Editing a minibinder for an EVE domain-containing protein

The target was an EVE domain-containing protein.

Target sequence: MSSNVFLVPYDSETFERTVLSEVDLSDYPDRPDELSGSESARFWGVEAGSSTETYFEKMDEGDLLLFYHEDEYVGTGRVGTTFTDTDEWASTTFWDDEPATLIYTVEDFTATSVPKAAVNTVFDYSDGYNPSGLIRVADNRVDNTLEAIELAVKQYT

Starting binder: ETKLEKIVKSLEKILKKLEKKVEEAAKLDDPDIKKLFKEFKEALVIVLVLMKKIMNNGGKEDKKTKKYKKRVDKGLEVLFKLFDKIMKIAEEKN

All structures and effects on binding described here came from computer prediction, not from laboratory measurement.

The first mutant combined Glu19Asp in the binder's first helix with Ile46Glu and Asn56Gly in its second. The starting design had no reliable placement on the target, so the old residues had no known partners. The mutant ranked worse, and its placement was also uncertain. Glycine tends to loosen a helix, but no contacts were available to explain the result.

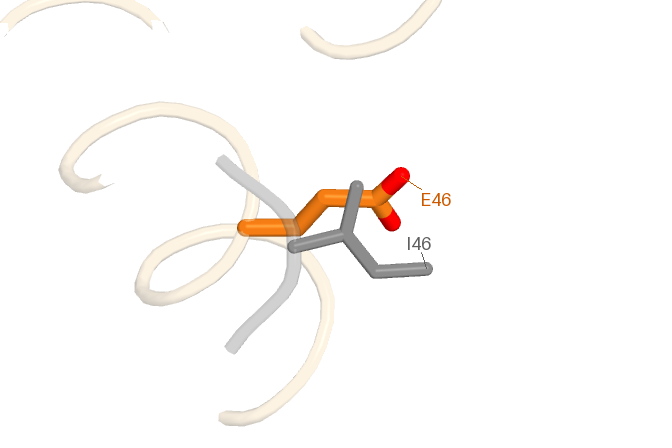
Ile46Glu, with the old binder overlaid on the new pose and no target residue in range; close-ups show old side chains in gray, new ones in orange and target residues in blue. Only one of the repeated predictions is pictured each time, with dashes for its possible hydrogen bonds; the text goes by what most predictions agree on, which may be fewer bonds.

Glu19Leu and Leu50Phe came next, removing a charge from the first helix and adding an aromatic ring to the second. Predicted affinity fell. The binder still had no dependable position, leaving the cause unclear.

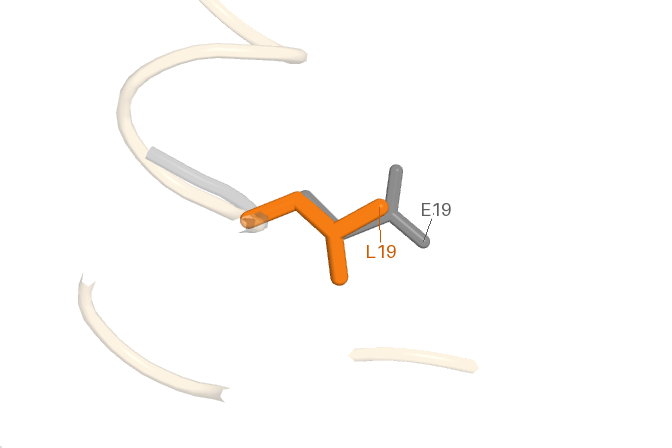
Glu19Leu, with the old binder overlaid on the new pose and no target residue nearby.

Another mutant paired Glu19Val with Val49Ala, which shortened a hydrophobic side chain in the second helix. This was a predicted loss, again without a trustworthy interface to interpret.

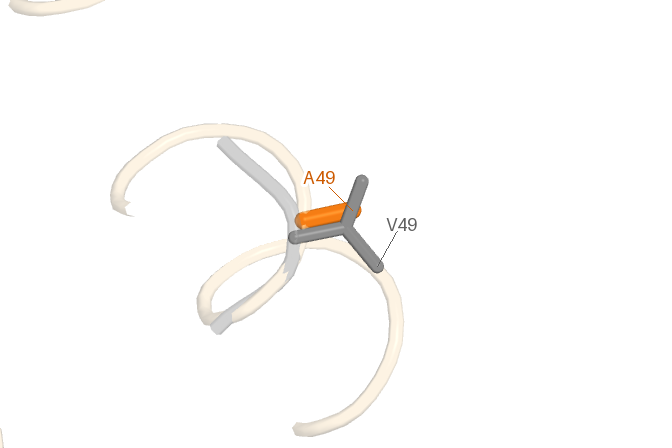
Val49Ala, with the old binder superimposed on the new pose and no target residue in range.

Glu42Lys and Val45Ala reversed a charge and trimmed a side chain about one turn apart on the second helix. The pair was predicted to be tolerated, ranking about level with the start. Neither new residue touched the target consistently, and the starting sequence remained the working design.

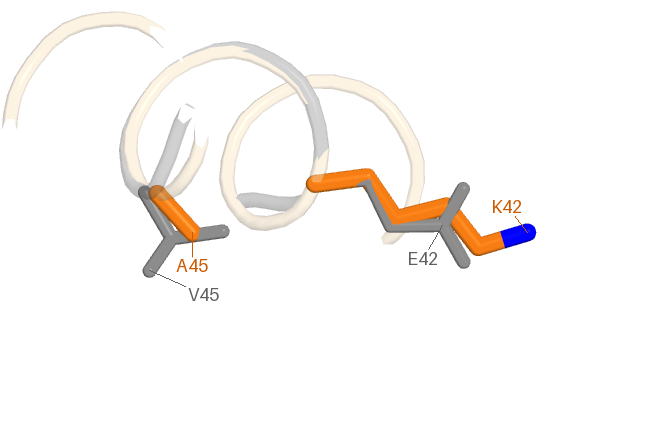
Val45Ala and Glu42Lys, with the old binder overlaid on the new pose and no target residue nearby.

Glu42Lys was then combined with Glu19Arg and Ile46Val, exchanging two acidic residues for basic ones and shortening an isoleucine. The combination was computed to be unfavorable. With the binding position unresolved, no single edit could be blamed.

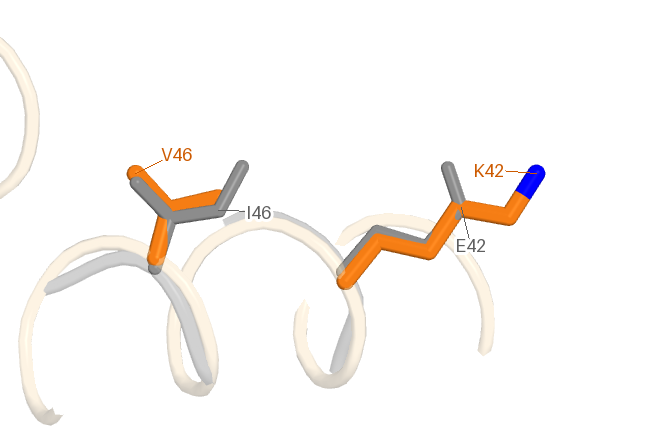
Glu42Lys and Ile46Val, with the old binder superimposed on the new pose and no target residue in range.

The next mutant carried Leu28Glu in a loop, along with Phe40Trp and Val49Ile in the second helix. None of the old residues had an established partner. It ranked far better and became the working design.

Binder Ile49 rested against the target's Ala118, Thr121 and Val122, a helical patch of small, mostly nonpolar side chains. Isoleucine has one more carbon than valine and may have filled that surface more completely. Glu28 and Trp40 made no lasting contact with the target, but they could have influenced the binder's fold, so the credit belonged to the three edits together.

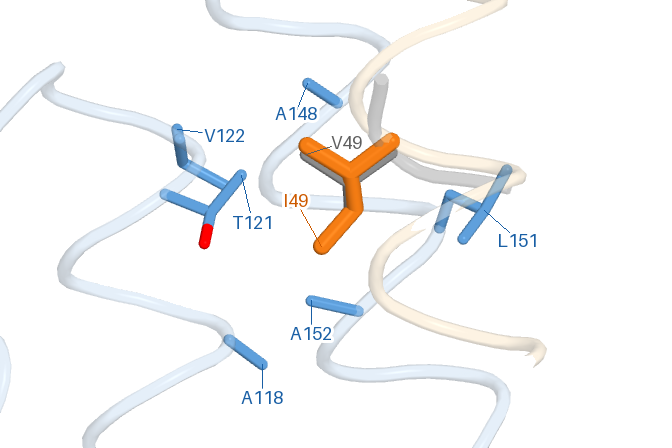
Val49Ile beside target Ala118, Thr121, Val122, Ala148, Leu151 and Ala152.

Glu1Met and Thr2Ser altered the binder's N-terminal loop, where neither original residue had a regular partner on the target. The result was a large predicted gain, and both edits joined the working design. Met1 and Ser2 did not engage the target either, so the contacts did not explain the improvement.

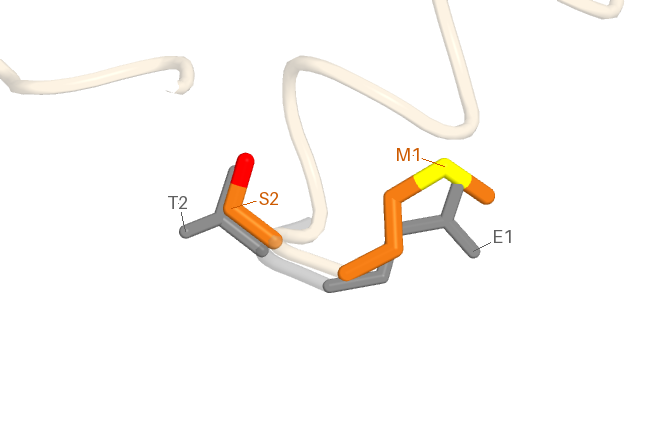
Glu1Met and Thr2Ser, with no target residue close enough to show.

Ile46Leu was tried with Tyr68Leu. Binder Ile46 had lain against target Ala117 and Thr121, while Tyr68, in the third helix, had both leaned on and hydrogen-bonded to target Asp124. Predicted affinity fell sharply.

Leu46 kept Ala117 but traded Thr121 for Ala118. Leu68 made no persistent contact, and binder Lys41 lost target Gln155. Leucine has no hydroxyl to offer an aspartate, which was one likely cost, although the altered branching at position 46 may also have disturbed the fit.

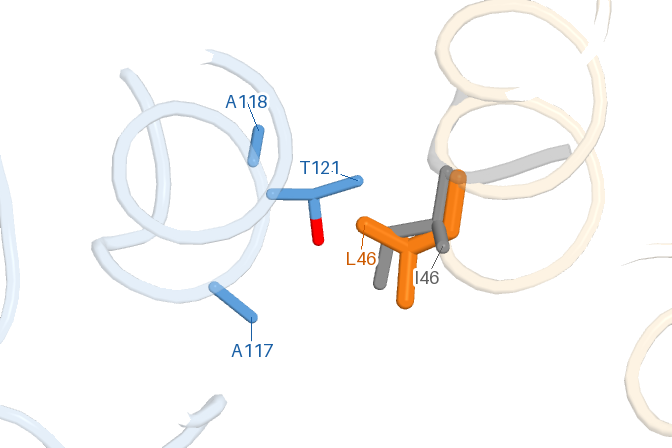
Ile46Leu with target Ala117, Ala118 and Thr121.

The following mutant joined Lys41Ile to Tyr68Arg. Binder Lys41 had rested along target Gln155 and Tyr156, and Tyr68 had held target Asp124. The edits were predicted to be strongly damaging.

Arg68 did form a salt bridge with Asp124, but the shorter Ile41 retained only Gln155. Farther along the helix, binder Lys52 exchanged target Ala148 for Leu151, and binder Asn56 lost its hydrogen bond to the backbone of target Asn144. The new charge pair apparently could not make up for a less well seated helix.

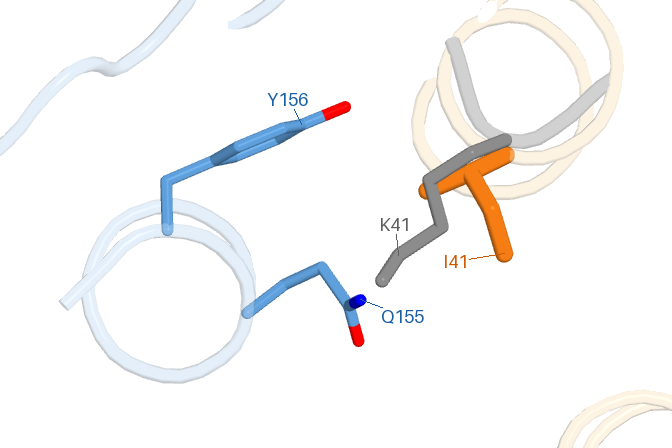
Lys41Ile with target Gln155 and Tyr156.

Leu50Ile and Arg71Lys changed two binder residues that shared target Thr121. Leu50 had pressed against it, while Arg71 had hydrogen-bonded to it and formed a salt bridge with target Asp127. This mutant ranked far worse.

Ile50 still touched Thr121, but Lys71 held neither of the arginine's partners, and the binder shifted on the target. Arginine's broad guanidinium group can span neighboring acceptors more readily than lysine's single amine, so preserving the charge was probably not enough. The isoleucine could also have contributed to the shift.

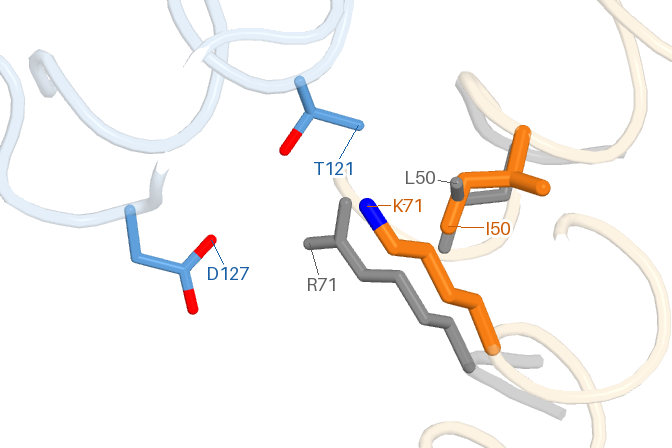
Arg71Lys and Leu50Ile with target Thr121 and Asp127.

Ile46Thr, Leu48Met and Ile49Val were made together in the second helix. Binder Ile46 had covered target Ala117 and Thr121, Leu48 had met Leu151, and Ile49 had sat on Ala118, Thr121 and Val122. A large predicted loss followed, and the binder could no longer be placed reliably. Shrinking both isoleucines, and making one of them polar, plausibly removed too much hydrophobic surface, though the methionine's share was unknown.

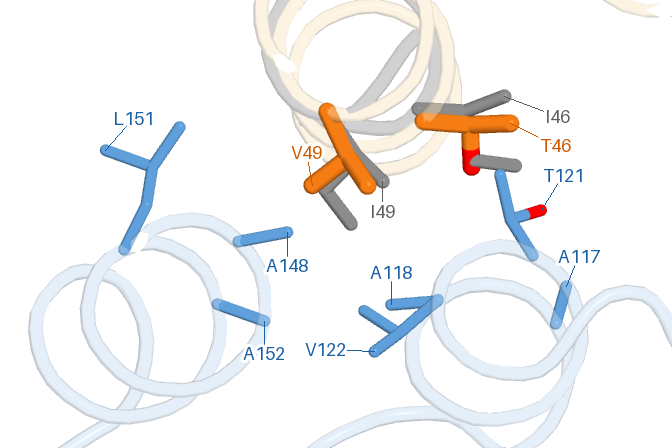
Ile49Val and Ile46Thr among target Ala117, Ala118, Thr121, Val122, Ala148, Leu151 and Ala152.

Glu12Ala and Val45Ile formed the next pair. Binder Glu12, in the first helix, had no consistent target partner, whereas Val45 had nestled against target Gln155 and Tyr156. The pair was computed to be highly unfavorable.

Ile45 kept those partners and also reached target Ala118 and Leu151. Its binder neighbors gave ground, however, with Lys41 losing Gln155 and Leu48 losing Leu151. The extra bulk may have propped the helix away from the surface, so that one residue gained contact at the expense of others. Ala12 stayed out of the interface, but an indirect effect could not be excluded.

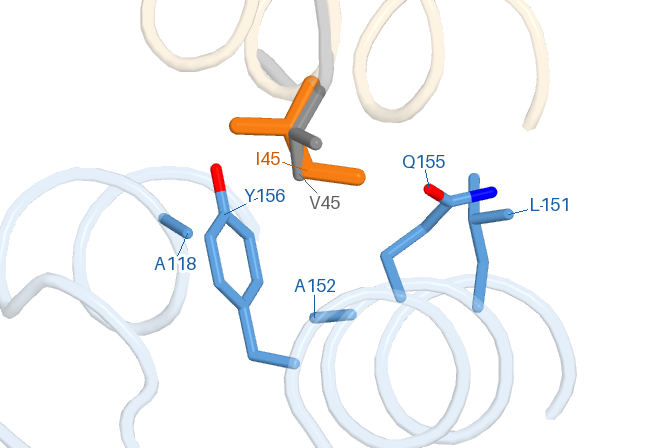
Val45Ile with target Ala118, Leu151, Ala152, Gln155 and Tyr156.

Leu50Lys and Tyr68Arg put positive charges in place of the binder's leucine on target Thr121 and its tyrosine on target Asp124. Predicted affinity dropped steeply. The binder adopted a different pose, in which neither new residue kept hold of the target. Arg68 had reached Asp124 in an earlier mutant, which suggested that a lysine at the formerly nonpolar position 50 helped to unseat this one.

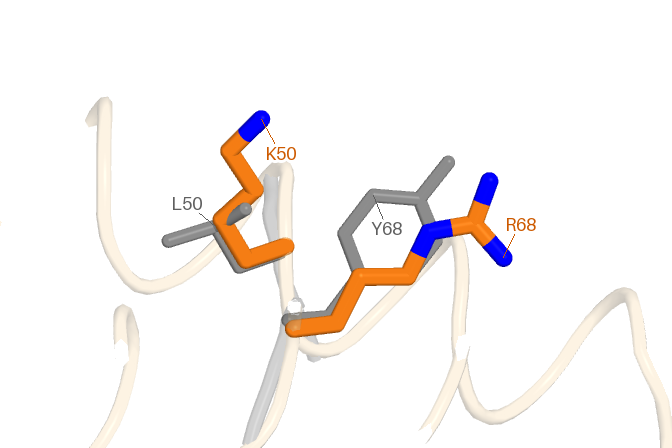
Tyr68Arg and Leu50Lys, with the old binder overlaid on the new pose and no target residue nearby.

Another mutant combined Glu42Lys, Ile46Phe and Leu50Lys along one face of the second helix. Binder Glu42 had touched target Pro115, Ile46 had contacted Ala117 and Thr121, and Leu50 had also met Thr121. It ranked far worse and had no credible docked position. A bulky ring flanked by new positive charges may have suited this strip of small residues poorly, but the effects could not be separated.

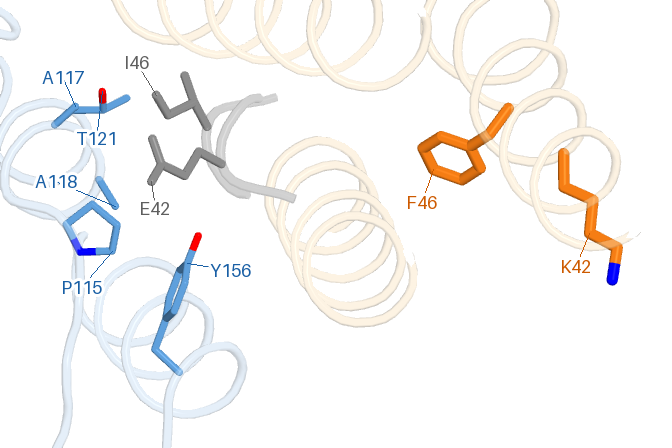
Glu42Lys and Ile46Phe, overlaid on the earlier design's pose, with target Pro115, Ala117, Ala118, Thr121 and Tyr156.

Glu42Leu was paired with Ile49Leu, replacing the binder's glutamate beside target Pro115 and its isoleucine on target Ala118, Thr121 and Val122. These edits were predicted to be severely damaging, and the placement became uncertain. Leucine matches isoleucine in size but branches farther from the backbone, so shape may have mattered at position 49. Losing the glutamate was another possible cause.

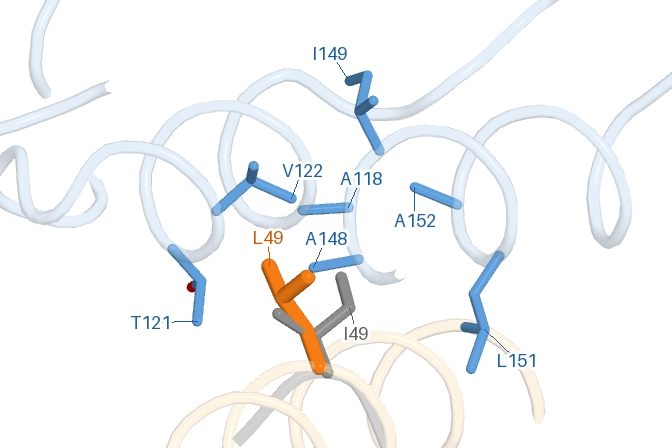
Ile49Leu, overlaid on the earlier design's pose, with target Ala118, Thr121, Val122, Ala148, Ile149, Leu151 and Ala152.

The best design overall carried Glu1Met, Thr2Ser, Leu28Glu, Phe40Trp and Val49Ile. It ranked far better than the start and had a confidently predicted interface.

Final binder: MSKLEKIVKSLEKILKKLEKKVEEAAKEDDPDIKKLFKEWKEALVIVLILMKKIMNNGGKEDKKTKKYKKRVDKGLEVLFKLFDKIMKIAEEKN

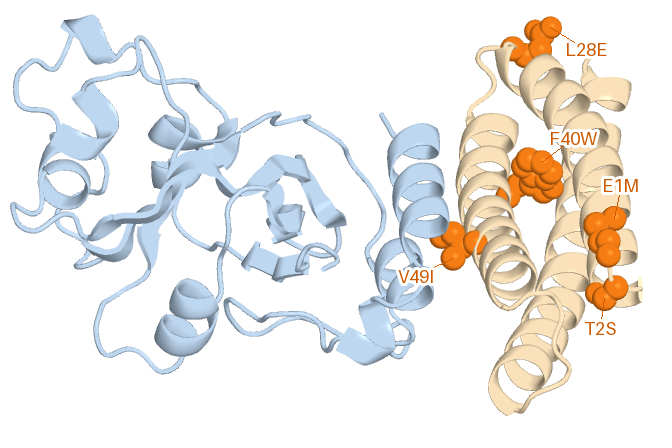
The whole final complex, with the target in pale blue, the binder in pale orange and side chains that differ from the start as orange spheres.

For this target, the predictions favored a closely fitted aliphatic surface on the binder's second helix. That meant Ile49 on target Ala118, Thr121 and Val122, Ile46 on Ala117 and Thr121, Leu50 on Thr121, Leu48 on Leu151, and a compact Val45 against Gln155 and Tyr156. Long, charged side chains bordered it, with binder Lys41 along target Gln155 and Tyr156, Glu42 by Pro115, and Lys52 against Glu147 and Ala148.

They also favored hydrogen-bond donors and positive charges facing the target's acidic loop. Binder Lys53 and Lys64 formed salt bridges with target Asp124, Tyr68 hydrogen-bonded to it, and Arg71 linked target Thr121 and Asp127. Binder Lys53 and Asn56 also bonded to the target backbone at Val122 and Asn144, respectively, although Lys53 and Lys64 were never varied.

Because every mutant combined edits, the cautions are tentative. The predictions argued against polar or bulky residues at binder position 46, a charge at 50, extra bulk at 45, and replacing Tyr68 or Arg71. Even swaps among valine, leucine and isoleucine at this interface came with large predicted losses once the binder had a settled pose, suggesting that side-chain shape mattered alongside hydrophobicity.